# Fitting a helical minibinder to a ferredoxin

How does a small helical protein hold on to a surface where acidic side chains sit beside exposed aromatic rings? Charges give up water reluctantly and need partners, while rings favor nonpolar cover. That was the problem posed by this site on an Actinomycetes ferredoxin.

The target sequence: MRIRLDRTMCDGFGICAKHAPAYFSLDDWGYAALVGNGEVPEPDQPAVTRALLDCPAHAIVEMAGGTTELSPDTDTHEPEWGIVR

The starting binder, 86 residues long: SYYYRRNIGRNMLAIMRYFKALRLAGGSRVSPVVKREVKRHLRLMRESVRELEPSVDIDELIRFVDEHDSLKEPKKKVRETVLKAL

Folding the sequences together gives this model.
């Protein structure tokens, strides 16, 4: 799983750092930055996927080349703005 | 609990967008009009926050927003406080 963060889309909500603090840091204004190079090993994929789904600005994007067939963001009747649980 | 989380999320996103727009316009202070809108969104989420996280006091947060004209401190306070319920 490979992700990127579009910093221009980020509204400073901060829920990504709550879900996956190893992959997202917040500046003093609450805007997110990606920690590391965007590679997500399998054990961490559930938390990062939740951050992607719950980001209301959809600032976190999964890069092409993923092999999973059960992406949570493609097969469900989830709310449009992406906060889930 | 899904409906409560959705209500909180919608209102918090609106608040965060007001703060983002002010920052991008080069402002460092919250105008009375924006302050009123932020407080309105906090009131709209009050019951949902009470249902999910009763220890969070939205009225105290509204008072903080009313008493502070800076941009950074109220934004941080709203974010940190509301995320406790999510």
């Amino acid at each position: 799983m490979r992700i990127r963060l579009d910093r221009t889309m980020c509204d400073g909500f901060g829920i990504c750092a709550k879900h996956a603090p190893a992959y997202f840091s917040l500046d003093d204004w609450g805007y997110a930055a990606l920690v590391g190079n965007g590679e997500v090993p399998e054990p961490d994929q559930p938390a990062v996927t939740r951050a992607l789904l719950d980001c209301p600005a959809h600032a976190i994007v999964e890069m092409a080349g993923g092999t999973t067939e059960l992406s949570p963001d493609t097969d469900t009747h989830e709310p449009e703005w992406g906060i889930v649980r | 609990s899904y409906y409560y989380r959705r209500n909180i999320g919608r209102n918090m996103l609106a608040i965060m967008r007001y703060f983002k727009a002010l920052r991008l316009a080069g402002g460092s202070r919250v105008s009375p009009v924006v302050k009123r809108e932020v407080k309105r969104h906090l009131r709209l989420m009050r019951e949902s926050v009470r249902e999910l996280e009763p220890s969070v006091d939205i009225d105290e947060l509204i008072r903080f927003v009313d008493e502070h004209d800076s941009l950074k401190e109220p934004k941080k306070k709203v974010r940190e406080t509301v995320l406790k319920a999510l």

All structures and binding effects here were computed, and only experiments could confirm them. Each design was made from the best one so far, called the template, and compared with it.

## 1. L13M

L13M was predicted to be neutral for binding. Leu13, in the binder's first helix, lay against the target's Asp11 and Pro56. Methionine kept only the proline contact, while binder Tyr2 picked up target Gly82. Either nonpolar side chain apparently served, and the template kept leucine.

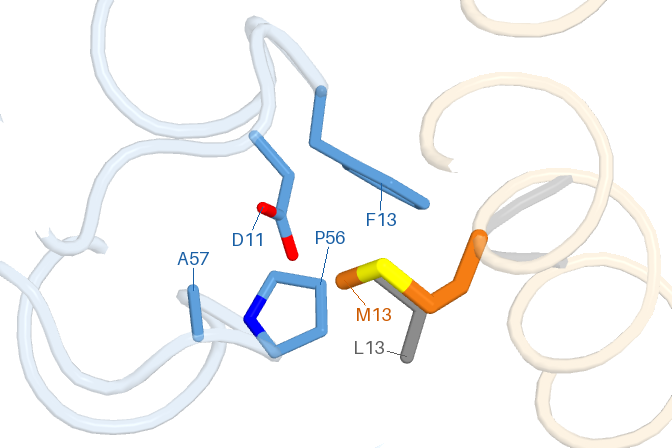
L13M near target Asp11, Phe13 and Pro56, with the old side chain gray, the new one orange and target residues blue. Here and below, any dashes link polar atoms that lie close in one sampled model; a bond that most other predictions lack is treated as absent in the text.

## 2. R5Y

Carrying R5Y, the binder formed a modelled interaction that roughly matched the template's. Arg5, early in helix 1, had touched the target's Arg85. Tyrosine instead hydrogen-bonded to target Asp54, and binder Arg6 lost contact with target Trp81. The gain and losses may have cancelled, and Arg5 stayed.

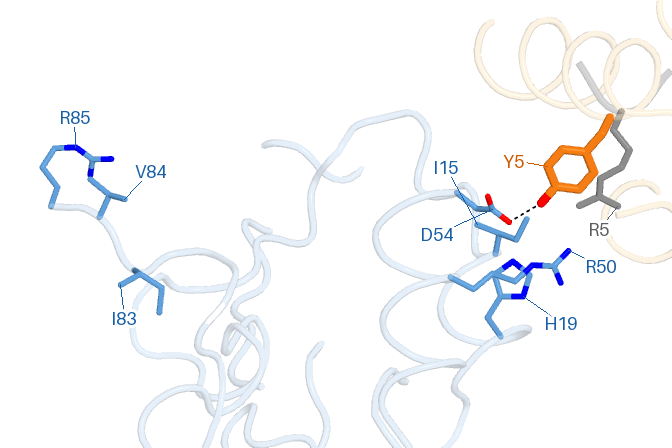
R5Y with target Arg50, Asp54 and Arg85 among the surrounding residues.

## 3. R6M/K20M/L83I

The R6M/K20M/L83I change seemed to hurt predicted binding. In helix 1, Arg6 had touched target Trp81, while Lys20 had bonded to the target's Asp11 and nearby backbone. In helix 4, Leu83 had covered target Phe13, Gly14 and Ile15. The variant could not be placed reliably, so no single swap could be blamed, and all were dropped.

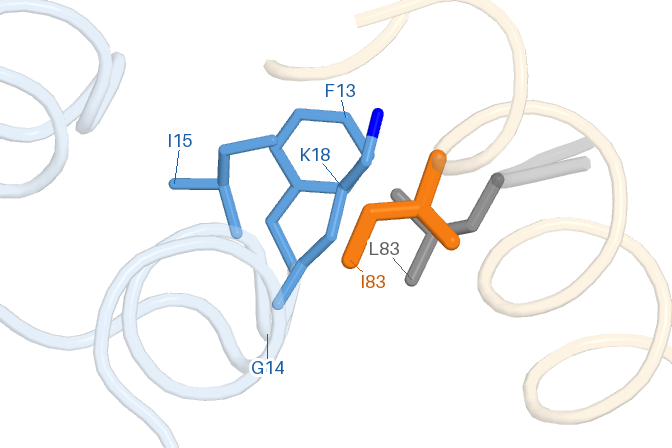
L83I beside target Phe13, Gly14, Ile15 and Lys18.

## 4. K75M

K75M was favorable for computed binding. Lys75, in helix 4, had hydrogen-bonded to the backbone of target Trp29. Methionine gave up that bond and settled against target Trp29 and Tyr31, plausibly because a flexible, uncharged chain suits aromatic surfaces. Although binder Arg5 and Arg6 lost their contacts with the target's tail, this design became the template.

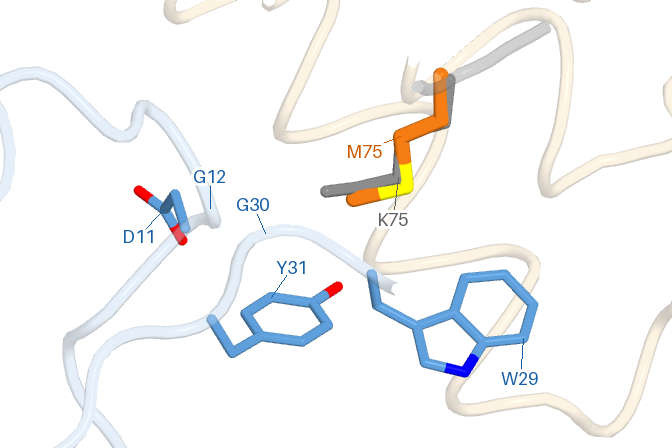
K75M near target Trp29, Gly30 and Tyr31.

## 5. K20I

With K20I, the predicted interaction was far weaker than the template's. Binder Lys20 had formed a salt bridge with target Asp11, hydrogen-bonded to the backbone of target Thr8 and Cys10, and touched target Tyr31. Isoleucine has neither the charge nor a side-chain donor, which probably explains the loss, although no dependable pose emerged. Lysine stayed.

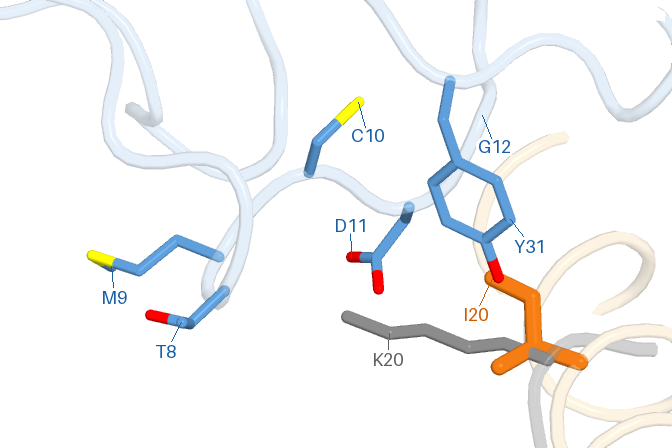
K20I beside target Thr8, Cys10, Asp11 and Tyr31.

## 6. M75F

The M75F change seemed to hurt badly in the prediction. Binder Met75 had fitted against target Trp29 and Tyr31, but with phenylalanine the docking became uncertain. Being nonpolar was evidently not enough; a rigid ring may not fit where methionine can bend. The template kept Met75.

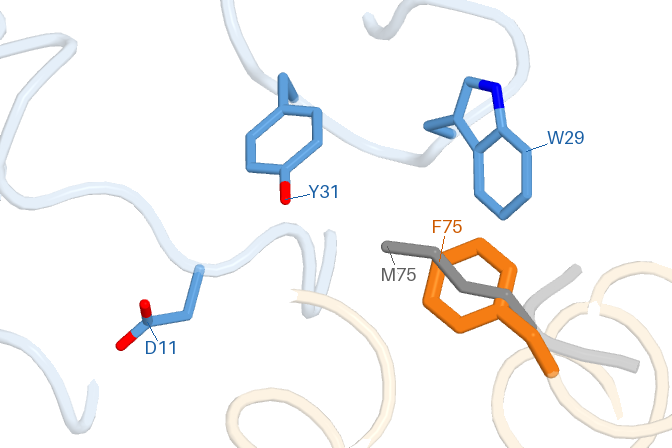
M75F with target Asp11, Trp29 and Tyr31.

## 7. L83M

L83M came out neutral for predicted binding. Like leucine, methionine at this helix 4 position touched target Phe13 and Ile15 and kept a backbone hydrogen bond to target Lys18. It traded contact with target Gly14 for packing against that lysine. The coverage seemed equivalent, and Leu83 remained.

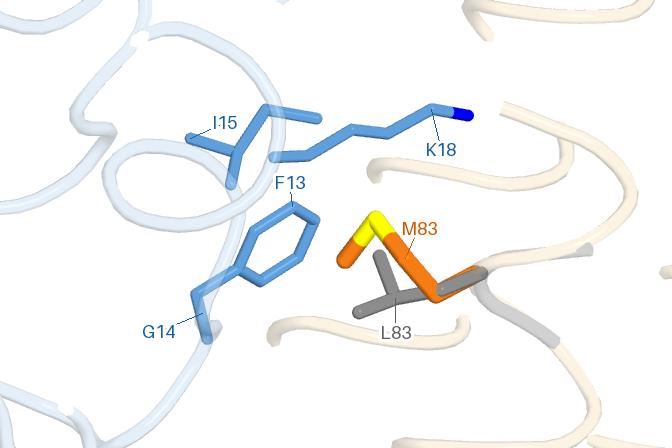
L83M near target Phe13, Gly14, Ile15 and Lys18, with the old binder laid onto the new pose.

## 8. R17Y/K20R/L86M

Carrying R17Y/K20R/L86M, the binder was predicted to interact much more weakly than the template. Binder Arg17 and Lys20 had both formed salt bridges to target Asp11, and the terminal Leu86 had rested on target Phe13 and Ile15. With both regions altered and no trustworthy pose, the cause could not be assigned. None of the swaps was kept.

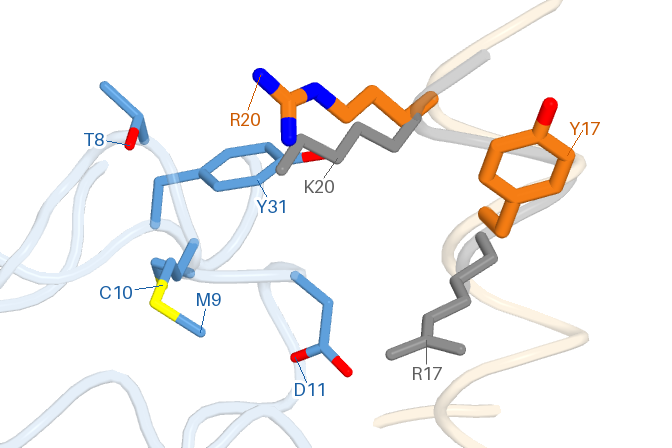
K20R and R17Y near target Thr8, Cys10, Asp11 and Tyr31.

## 9. L86M

On its own, the L86M change seemed to hurt computed binding, though less than the triple swap had. Leucine's compact, branched side chain may have covered target Phe13 and Ile15 better than a floppier methionine at the binder's very end. The variant's position was too uncertain to check that idea, and Leu86 stayed.

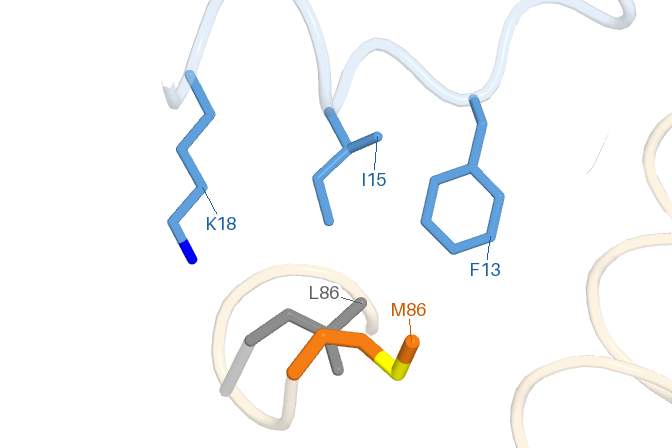
L86M beside target Phe13, Ile15 and Lys18.

## 10. K72H

K72H was predicted to favor binding. Lys72, in helix 4, had lain against target Asp28 and Trp29, forming a salt bridge with the aspartate. Histidine still touched both but replaced the bridge with a hydrogen bond to the Asp28 backbone. That bond and the ring's packing may have more than repaid the lost charge pair. This design became the template.

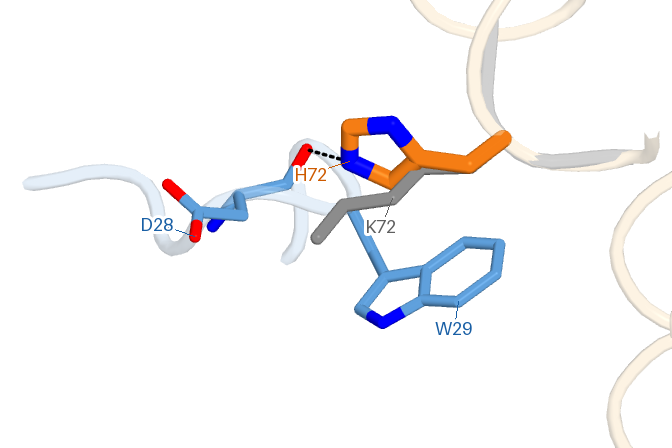
K72H with target Asp28 and Trp29.

## 11. M12Q

With M12Q, the modelled interaction fell far below the template's. Met12, in helix 1, had leaned on target Phe13. Glutamine is similar in length but ends in a polar amide, which is probably costly to bury against a phenyl ring. No convincing arrangement was found for the variant, and methionine was retained.

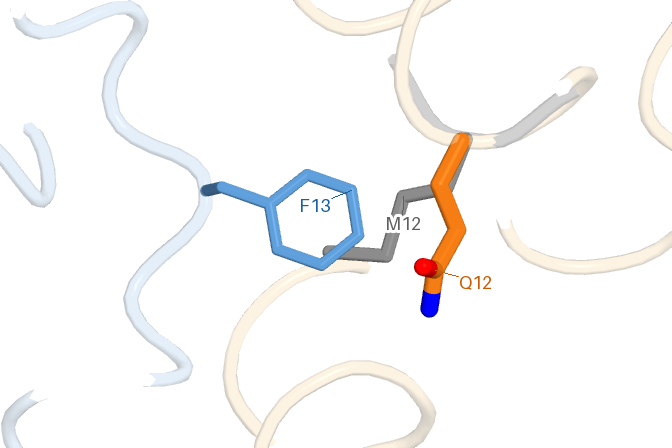
M12Q beside target Phe13, with the variant laid onto the earlier design's pose.

## 12. K20N

The K20N change seemed to hurt predicted binding. Asparagine hydrogen-bonded to the target's Asp11 backbone and Tyr31, and binder Arg23 also gained a bond to that tyrosine. Gone, however, were lysine's salt bridge to Asp11 and its bonds to the target backbone at Thr8 and Cys10. A short, neutral amide apparently made only a partial substitute, so Lys20 stayed.

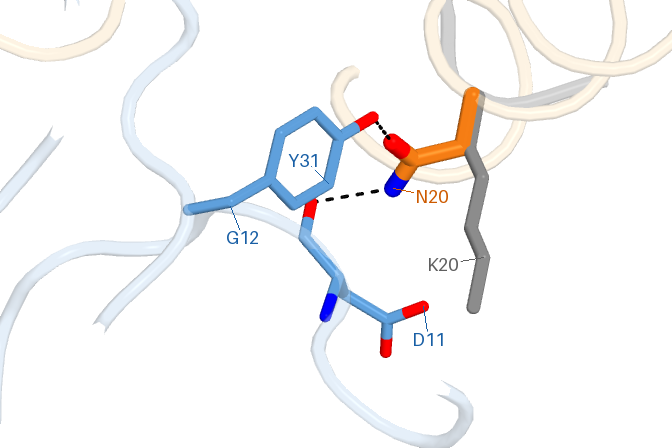
K20N near target Asp11, Gly12 and Tyr31, with the old binder laid onto the new pose.

## 13. R17Y

R17Y alone was strongly unfavorable for computed binding. Arg17, about one helical turn from binder Lys20, had supplied the other salt bridge to target Asp11. Tyrosine cannot offer that charge, and the complex lost its well-defined pose. This swap might therefore have been enough to account for design 8, leaving the effect of K20R unknown. Arginine was kept.

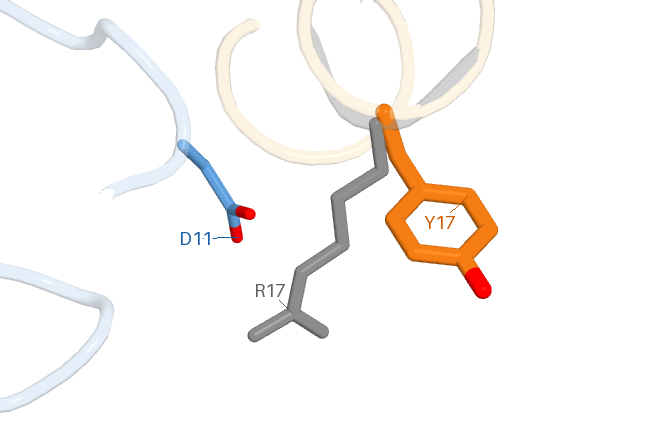
R17Y beside target Asp11.

## 14. G9T

Carrying G9T, the binder formed a predicted interaction far stronger than the template's. Gly9, in helix 1, had only grazed target Phe13, whereas threonine nestled against both that ring and target Pro56. Its small, branched side chain probably filled a gap, and replacing a flexible glycine may also have steadied the helix. This design became the template.

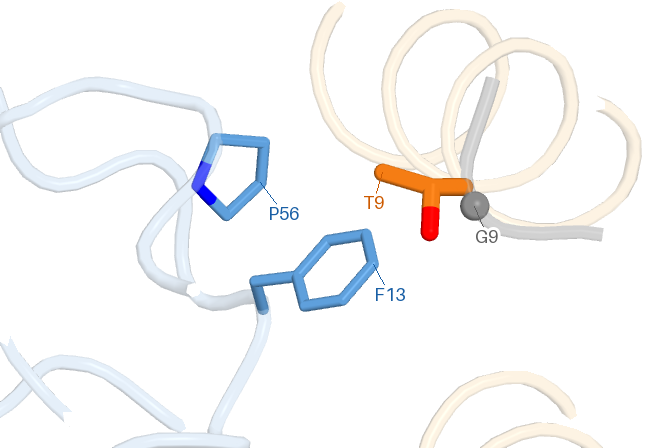
G9T with target Phe13 and Pro56.

## 15. Y18K/D66E/H72K

The Y18K/D66E/H72K change seemed to help modelled binding. Binder positions 18, in helix 1, and 66, in helix 3, made no lasting target contact before or after. Restoring Lys72 exchanged histidine's backbone bond for the salt bridge to target Asp28, while binder Arg5 came close to the like-charged target Arg50.

Because histidine had beaten lysine earlier, these contacts did not readily explain the gain, and no swap could be credited alone. All three entered the template.

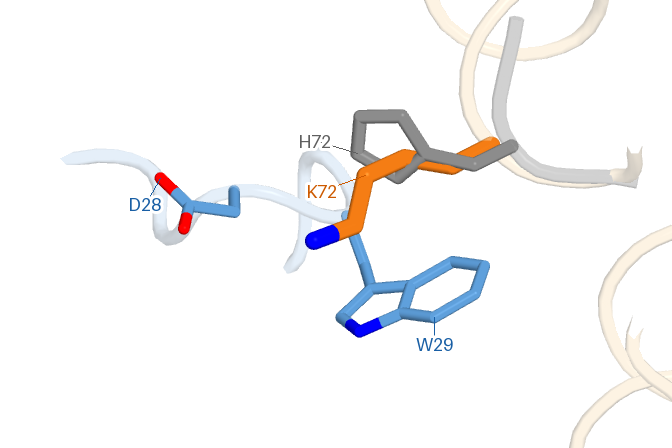
H72K beside target Asp28 and Trp29.

## 16. K72E

K72E was unfavorable for predicted binding. Glutamate still touched target Trp29, but it put a negative charge beside target Asp28, where lysine had made a salt bridge. Repulsion was the likely cause, consistent with both lysine and histidine being accommodated here. The template kept Lys72.

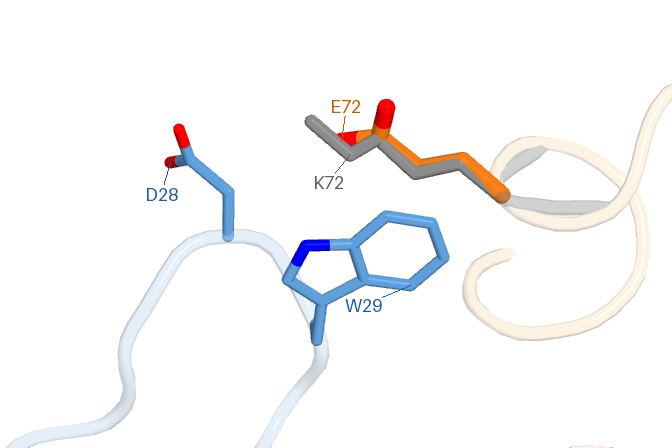
K72E near target Asp28 and Trp29, with the old binder laid onto the new pose.

## What the predictions favored

The best binder overall was design 15, carrying G9T/Y18K/D66E/K75M relative to the start. Its predicted binding was far better than the starting binder's, and its interface was modelled with confidence.

Its sequence: SYYYRRNITRNMLAIMRKFKALRLAGGSRVSPVVKREVKRHLRLMRESVRELEPSVDIDELIRFVEEHDSLKEPMKKVRETVLKAL

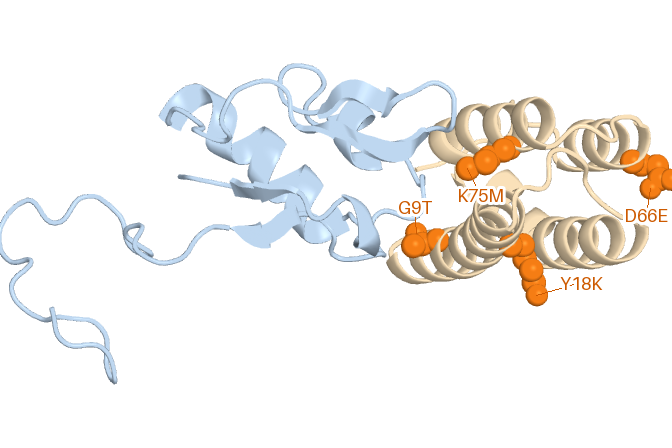
The whole final complex, with the target pale blue, the binder pale orange and side chains that differ from the start as orange spheres.

The predictions favored a binder whose first and fourth helices met three needs. First, target Asp11 wanted positive partners: binder Arg17 and Lys20, with the lysine also reaching the target backbone at Thr8 and Cys10. Removing either charge was costly, even when new hydrogen bonds formed.

Second, the target patch of Phe13, Ile15 and Pro56 wanted close, largely nonpolar cover. The binder did best with threonine rather than glycine at 9, methionine rather than glutamine at 12, and leucine at 86. Its positions 13 and 83 accepted either leucine or methionine.

Third, target Trp29 and Tyr31 favored a flexible, nonpolar methionine at binder position 75, with binder Arg23 and Leu71 alongside, although those two were never varied. Neighboring target Asp28 accepted lysine or histidine at binder position 72. On this side of the interface, the predictions argued against a rigid phenyl ring at 75 and a negative charge at 72.